A small helical binder on the face of a Rieske protein

The surface that the binder covers is a set of neighboring strands and the loops beside them, on a Rieske (2Fe-2S) protein from Alphaproteobacteria, possibly one domain of a longer chain. Proteins of this family hold an iron-sulfur cluster between two cysteines and two histidines. Everything below, structures and outcomes alike, is computed; no assay stands behind any of it.

Target sequence: MKELFVAAENEIADGGRKVVATGGVEIGVFRSDGNYYAWRNECPHQGGPVCQGVMTRKVEERLDGERKSSGIHYAADGHRNIVCPWHGYEFDMKTGRHVGHAATRLRGYQVKVRDGAVYVVLPA
Starting binder, 66 residues: QRFEFDSRDAAYRYALRVLFRYEGSFRAREILAHFAEEDLREVVRRLRERGLFERYREPFRPFLPV

Predicted complex (target, then binder):
Amino acid sequence: MKELFVAAENEIADGGRKVVATGGVEIGVFRSDGNYYAWRNECPHQGGPVCQGVMTRKVEERLDGERKSSGIHYAADGHRNIVCPWHGYEFDMKTGRHVGHAATRLRGYQVKVRDGAVYVVLPA
Amino acid sequence: QRFEFDSRDAAYRYALRVLFRYEGSFRAREILAHFAEEDLREVVRRLRERGLFERYREPFRPFLPV
């Protein structure tokens, strides 16, 4: 196992990301709701550059007492998803799973934060 | 090739996200083209139930008779 330096903590704002390249692959390191997540820049759908995608909040529907929609909005919590720019596949930032089909998921990496610096753990 | 969903509810919720995010854009239609026909029919049924179909009907026009 080896560690790849990505950035200083303050170089990745909440809602931000940095894409790093190593050994023929690209890895996107995201900061969301105070946590870091690392995903391979390869959408499981058709290989699209998912890590170049928009970070968005979960869309929620509110129902009234007659089960009619009374509003559609982005969730107020800090949780974010990432949307592949090719075909709109949307993945949970925390789990890497497609929001509509849990078996479809991104390949992830462990993130370590040490001495104010962010690293991705890679196989040796 | 076609999107697969864990349930009819998952298909509806995903479609709703697409419709909301891309309202007023051909992008919604492009993404919906990847849905299986049965999933699109369920989404339309649910949108009607929720009172949302008139708001979001345009992206469905080429896929379903309405």
């Amino acid at each position: 196992m080896k560690e790849l330096f990505v950035a200083a903590e303050n170089e990745i704002a909440d809602g931000g990301r940095k894409v790093v390249a190593t050994g023929g692959v690209e890895i996107g390191v995201f900061r969301s709701d105070g946590n870091y997540y690392a995903w391979r820049n390869e959408c499981p759908h058709q290989g699209g550059p998912v890590c170049q995608g928009v970070m968005t909040r979960k869309v929620e529907e509110r129902l009234d007492g007659e089960r009619k929609s009374s509003g559609i909005h982005y969730a107020a919590d800090g949780h974010r998803n990432i949307v592949c720019p090719w075909h709109g596949y949307e993945f949970d930032m925390k789990t890497g799973r497609h929001v509509g089909h849990a078996a479809t998921r991104l390949r992830g990496y462990q993130v370590k934060v040490r001495d104010g610096a962010v690293y991705v753990v890679l196989p040796a | 090739q076609r999107f697969e969903f864990d349930s009819r509810d998952a298909a509806y919720r995903y479609a709703l996200r697409v419709l909301f995010r891309y309202e007023g854009s051909f992008r919604a239609r492009e993404i919906l083209a990847h849905f299986a026909e049965e999933d699109l029919r369920e989404v339309v049924r649910r949108l009607r139930e929720r009172g949302l179909f008139e708001r979001y009907r345009e992206p469905f026009r080429p896929f379903l008779p309405v």

On the target, the strands offer two acids, E61 and E90, and a greasy patch around V59, L63, I72 and Y74. The loops offer basic R67 and K68, the stretch P85 to H87, and the run from H98 to A102, which includes two histidines. The binder meets the last of these with its first loop, residues F3 to D6. Its helix 1, from A10 to R21, crosses the strands, and helices 2, 3 and 4 add contacts around it. Each step below mutates the parent, meaning the best design so far, and asks how the change fares.

Q: In step 1, the mutation is Y12→D. Y12 sits on helix 1 of the binder, where it packs against the target's E61 and hydrogen-bonds to it. What happens when an acid takes its place?

A: The mutant is much less likely to bind, by the model, and the parent stays. No trustworthy placement comes out for D12, so its new contacts can't be read. A likely reason is charge: an aspartate here would face another acid, E61.

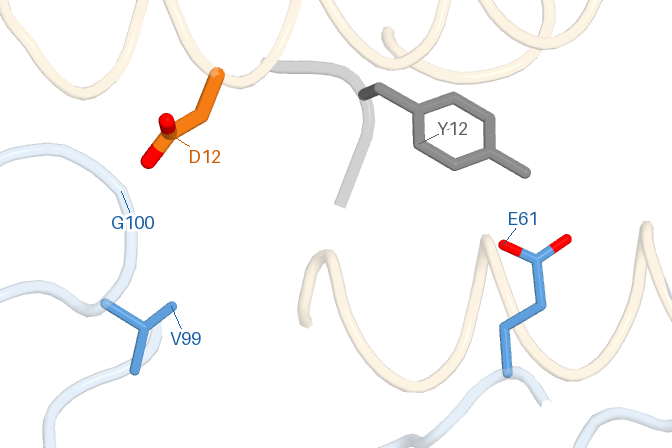
Close-up of Y12→D laid onto the earlier design's pose, with target residues E61, V99 and G100; the old side chain is gray, the new one orange and the target blue. Throughout, dashed lines are the polar contacts of just the one model drawn; only those that persist from model to model count as bonds in the text.

Q: Step 2 pairs Y14→N with L16→F, both on helix 1. Y14 hydrogen-bonds to the backbone of the target's G88 and packs on H98 and V99, while L16 packs on E61. Does the pair hold the surface?

A: By the model, this double mutant is much less likely to bind, and neither mutation is kept. The interface is not predicted with confidence. Asparagine is smaller than tyrosine and has no ring, which may cost contact with H98 and V99, but the pair can't show which mutation matters more.

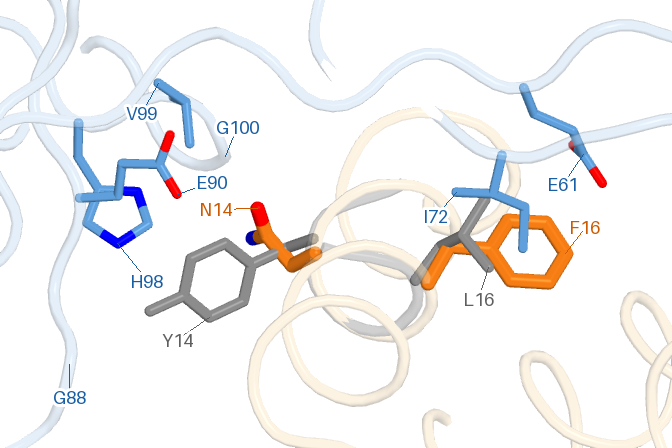
Close-up of Y14→N and L16→F laid onto the earlier design's pose, with target residues E61, I72, G88, E90, H98, V99 and G100.

Q: Step 3 shortens two arginines, with R21→G on helix 1 and R27→S on helix 2. R21 forms a salt bridge with the target's E90, and R27 hydrogen-bonds to the backbone of P85 and W86. Can the binder do without them?

A: Much less likely to bind, by the model, so the parent keeps both arginines. The model offers no reliable pose for the pair. Glycine has no side chain to pair with E90, and serine is far shorter than arginine, so lost reach is a plausible cause, shared between the two.

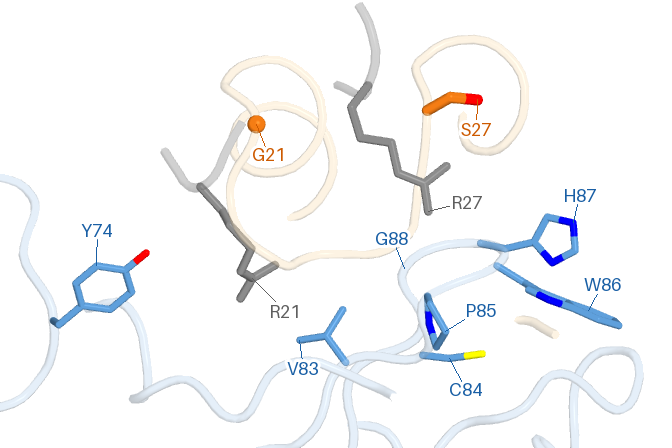
Close-up of R21→G and R27→S laid onto the earlier design's pose, with target residues Y74, V83, C84, P85, W86, H87 and G88.

Q: Step 4 changes the first loop, with E4→Y and D6→I. E4 packs on the target's H101. D6 also packs there, hydrogen-bonds to the backbone of A102, and shares a backbone-to-backbone hydrogen bond with G100. What do two uncharged, bulkier side chains do?

A: They leave the design much less likely to bind, by the model, and the parent is unchanged. Where the new side chains would settle is unclear. Isoleucine can't replace the hydrogen bond from D6's side chain, which may be part of the trouble; the share due to E4→Y is unknown.

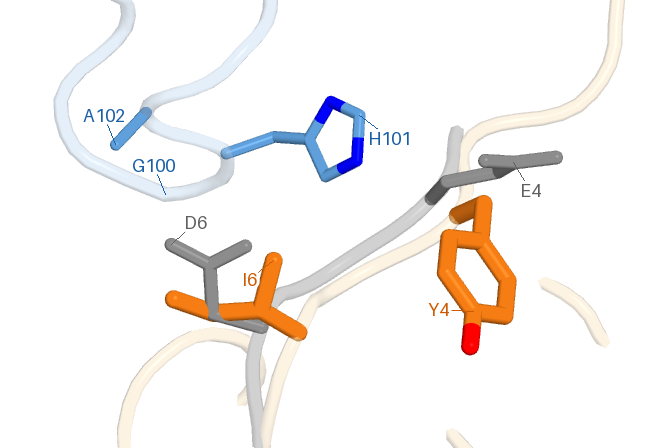
Close-up of E4→Y and D6→I laid onto the earlier design's pose, with target residues G100, H101 and A102.

Q: In step 5, R21→K keeps the positive charge facing the target's E90, and E49→G trims a helix 3 residue whose backbone hydrogen-bonds to K68. Is a lysine as good as an arginine?

A: This pair is less likely to bind, by the model, and is dropped. K21 no longer pairs with E90 and only grazes V54 and V83. G49 keeps its backbone hydrogen bond to K68, and R27 now packs on W86. The two mutations can't be separated, so the cause stays open.

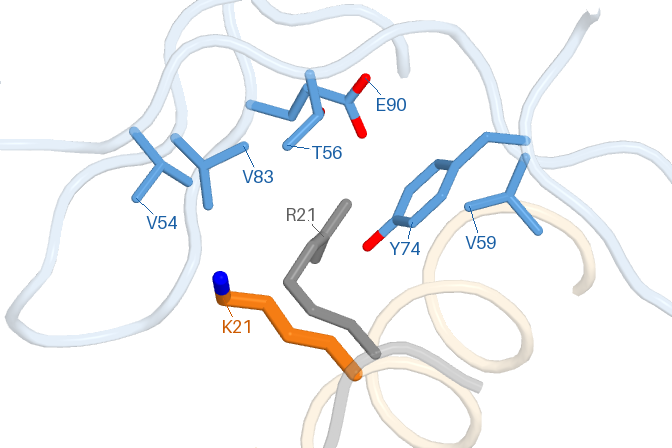
Close-up of R21→K, with target residues V54, T56, V59, Y74, V83 and E90.

Q: Step 6 tries R21→Y together with L52→S. R21 still bridges to the target's E90, and L52, on helix 4, packs on S69 and I72. What follows when one charge and one greasy contact go?

A: The design is about as likely to bind as before, by the model, and the parent stays. Y21 packs on V54, and S52 has only slight contact with E61 and S69. Elsewhere F3 reaches H45, E4 hydrogen-bonds to H101, and Y14 hydrogen-bonds to the backbone of H87. These gains may offset the losses. Losing the E90 bridge is evidently not always costly, so it can't alone explain step 5.

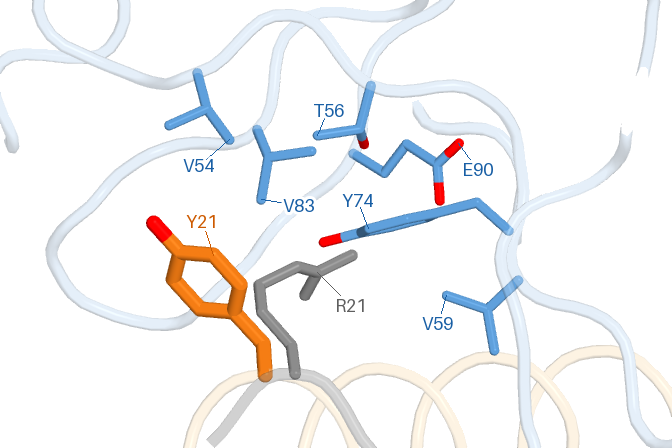
Close-up of R21→Y, with target residues V54, T56, V59, Y74, V83 and E90.

Q: Step 7 combines F5→Y in the first loop with G51→D near helix 3. F5 packs on the target's G100, and G51 lies at the fringe of K68. Is there room for a hydroxyl and an acid?

A: By the model, binding becomes less likely, and both mutations are left behind. The pose is too uncertain to show new contacts. An acid near K68 should suit it by charge, so the contacts give no clear reason for the result.

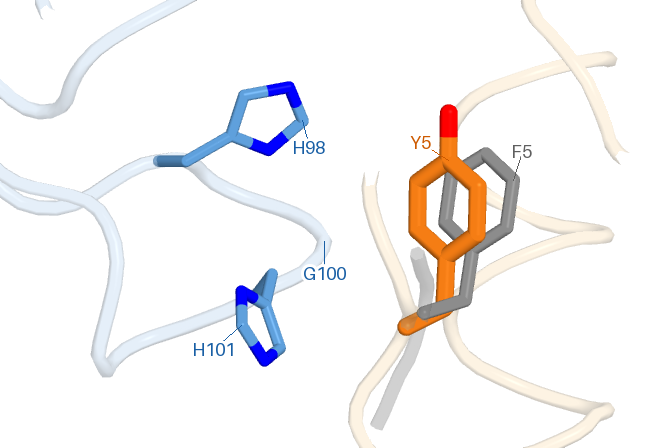
Close-up of F5→Y, with target residues H98, G100 and H101.

Q: Step 8 returns to Y12, now as Y12→R, and adds L52→Y. Y12 packs on and hydrogen-bonds to the target's E61; L52 packs on S69 and I72. Does a positive charge opposite E61 help?

A: Not in this pairing, which is less likely to bind, by the model, so the parent stands. The predicted interface is again unsure. Arginine has the right charge for E61, so charge alone doesn't account for the outcome, and the larger ring at position 52 may share the blame.

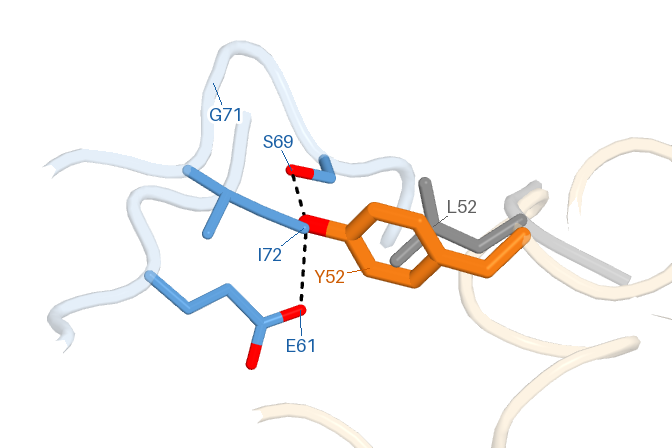
Close-up of L52→Y, with target residues E61, S69, G71 and I72.

Q: Step 9 makes E4→D and R17→G. E4 packs on the target's H101. R17, on helix 1, packs on V59 and V99 and forms a salt bridge with E90. What is the balance of a shorter acid and a missing arginine?

A: This design is more likely to bind, by the model, and becomes the parent with both mutations. D4 now hydrogen-bonds to H101 as well as packing on it, while G17 hardly meets V59. The gain at H101 may help, but the lost contacts of R17 make the overall result hard to explain.

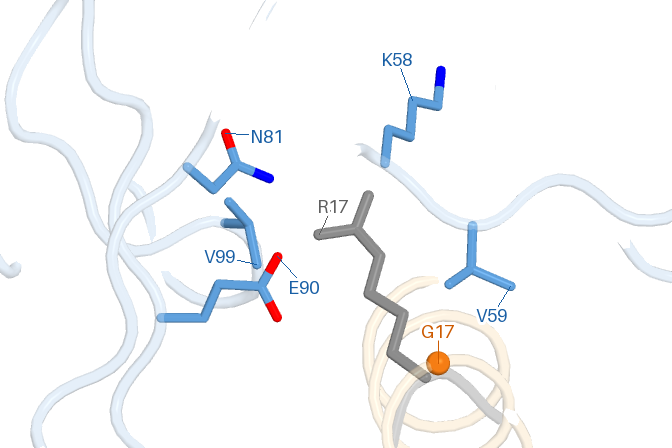
Close-up of R17→G, with target residues K58, V59, N81, E90 and V99.

Q: Step 10 is a single mutation, Y14→I. In the new parent, Y14 hydrogen-bonds to the target's H98 and to the backbone of G88 and E90, and packs on E90, H98 and V99. Can a greasy side chain stand in?

A: The mutant is much less likely to bind, by the model, and Y14 stays. I14 gets no dependable position. Isoleucine is greasy but can't form any of the tyrosine's side-chain hydrogen bonds, which probably explains much of the drop.

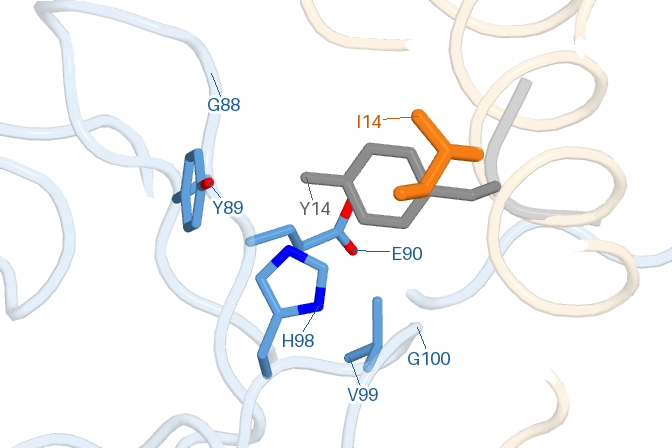
Close-up of Y14→I laid onto the earlier design's pose, with target residues G88, Y89, E90, H98, V99 and G100.

Q: Step 11 is F3→M, at the start of the first loop, where F3 packs on the target's Y89. What does a flexible side chain do in place of a rigid ring?

A: It makes the design more likely to bind, by the model, so M3 joins the parent. M3 packs on both Y89 and H98, and R21 gains a hydrogen bond to the backbone of R57. Methionine's flexibility may let it serve two aromatic neighbors at once.

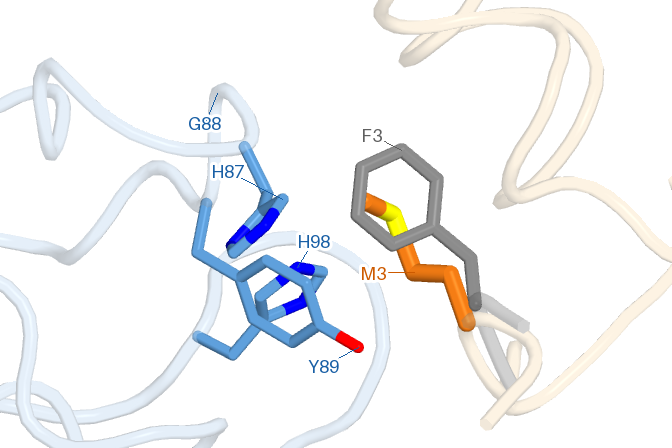
Close-up of F3→M, with target residues H87, G88, Y89 and H98.

Q: Step 12 puts the arginine back with G17→R, alone. G17 has only faint contact with the target's V59. Is the restored side chain an asset now?

A: The design turns out less likely to bind, by the model, and G17 remains. R17 regains its packing on V59, E90 and V99 and its salt bridge with E90, yet A10 loses its contact with G100. Perhaps the bulk of arginine disturbs the fit nearby. Since this mutation stands alone, it supports glycine here.

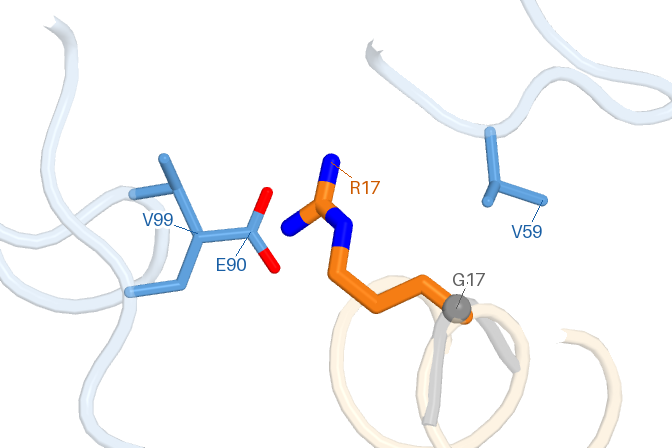
Close-up of G17→R, with target residues V59, E90 and V99.

Q: Step 13 is R50→W on helix 3. R50 packs on the target's E61 and L63, forms a salt bridge with E61, and shares a backbone-to-backbone hydrogen bond with S69. Can a large ring do this work?

A: By the model, the mutant is much less likely to bind, and R50 is kept. W50 packs on L63 and R67, but the salt bridge and the S69 bond are gone. So are Y12's packing on E61, E49's backbone bond to K68 and L52's packing on I72. Tryptophan has no charge to offer E61, a probable part of the loss.

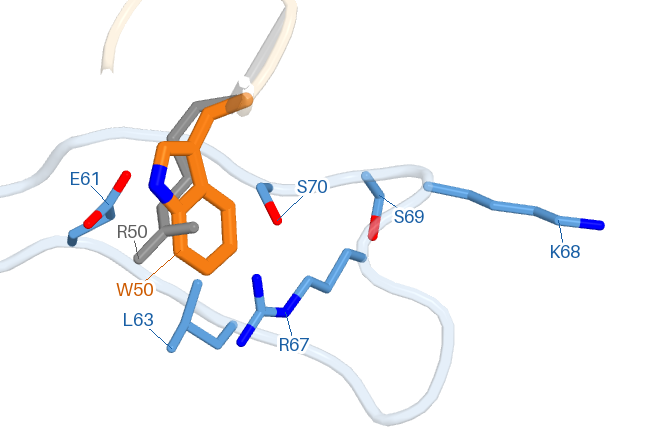
Close-up of R50→W, with target residues E61, L63, R67, K68, S69 and S70.

Q: Step 14 reverses a charge with D4→R and trims helix 2 with I31→V. D4 packs on the target's H101, and I31 packs on G88. How does the pair fare?

A: It is more likely to bind, by the model, and both mutations enter the parent. R4 still packs on H101, and V31 keeps only light contact with H87 and G88. The contacts hardly change for the better, so they don't explain the gain, nor say which mutation brings it.

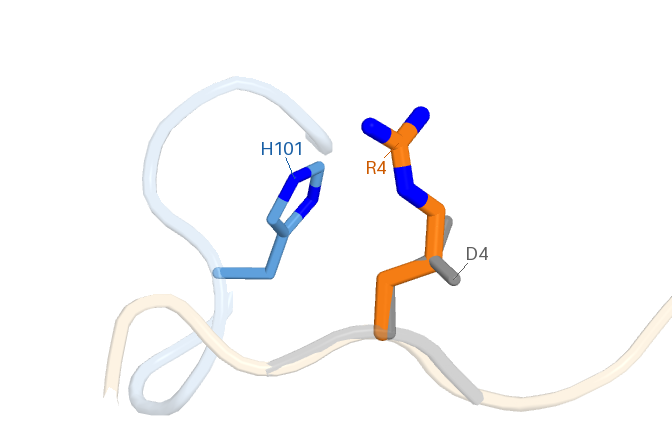
Close-up of D4→R, with target residue H101.

Q: Step 15 joins R4→N with F20→L. R4 packs on the target's H101, and F20, on helix 1, packs on V59, I72, H73 and Y74. Is a smaller greasy side chain enough?

A: The pair is much less likely to bind, by the model, and the parent holds. N4 and L20 touch the same residues as before, L16 gains I72 and R21 gains V83. But M3 loses H98, and Y14 loses its hydrogen bonds to H98 and to the backbone of E90. Those losses may matter most, though neither mutation can be singled out.

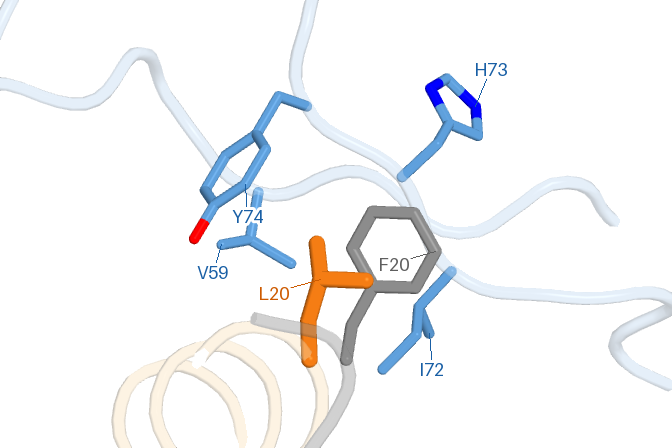
Close-up of F20→L, with target residues V59, I72, H73 and Y74.

Q: Step 16 makes E42→A on helix 3 and Y56→F on helix 4. E42 has no steady contact with the target, and Y56 packs on I72. Is either polar group needed?

A: The design is about as likely to bind, by the model, and the parent is not replaced. F56 still packs on I72, and R50 adds a hydrogen bond to the backbone of R67. The greasy contact survives without the hydroxyl, which fits the small effect.

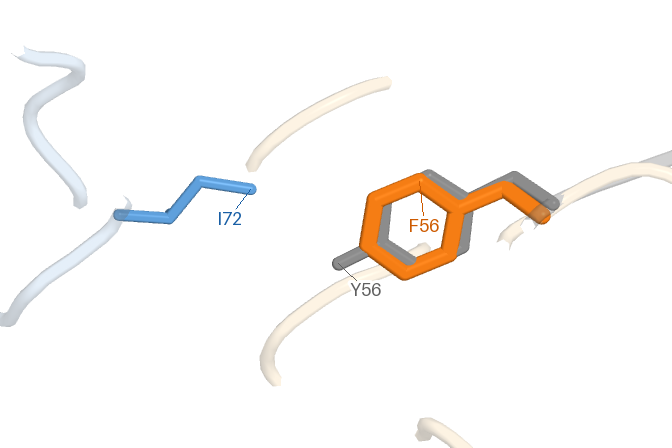
Close-up of Y56→F, with target residue I72.

The best design is therefore the parent from step 14, which differs from the start by F3→M, E4→R, R17→G and I31→V. It is much more likely to bind than the start, by the model, and its interface is predicted with confidence.

Final binder: QRMRFDSRDAAYRYALGVLFRYEGSFRAREVLAHFAEEDLREVVRRLRERGLFERYREPFRPFLPV

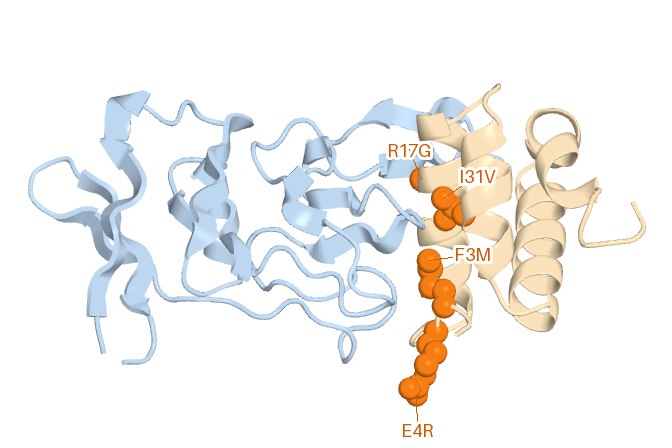
The whole final complex, with the target pale blue, the binder pale orange, and the side chains that differ from the start as orange spheres.

What does this target want from a binder? The predictions most clearly favor a tyrosine at position 14, whose ring packs by H98 and V99 while its side chain hydrogen-bonds to H98 and the backbone of G88 and E90; isoleucine alone fails there. They also favor a long, positive side chain at position 50 to pair with E61, and not an aspartate at position 12, facing that same acid. Position 17 does better with glycine than arginine, a reminder that an added salt bridge doesn't always pay. Position 3 favors methionine, which reaches both Y89 and H98.

Other lessons are softer, because the mutations came in pairs. It seems prudent to keep F5 and D6 by the G100 to A102 loop, F20 on the greasy patch, and R27 at the backbone near P85. Position 4 accepts an acid or an arginine beside H101, the arginine arriving with I31→V. R21 is worth keeping, though a tyrosine there, paired with L52→S, costs little. At position 56, a greasy ring on I72 seems to be enough. What the predictions advise against is an acid set against E61, or the loss of the side chains that hydrogen-bond to the target's backbone.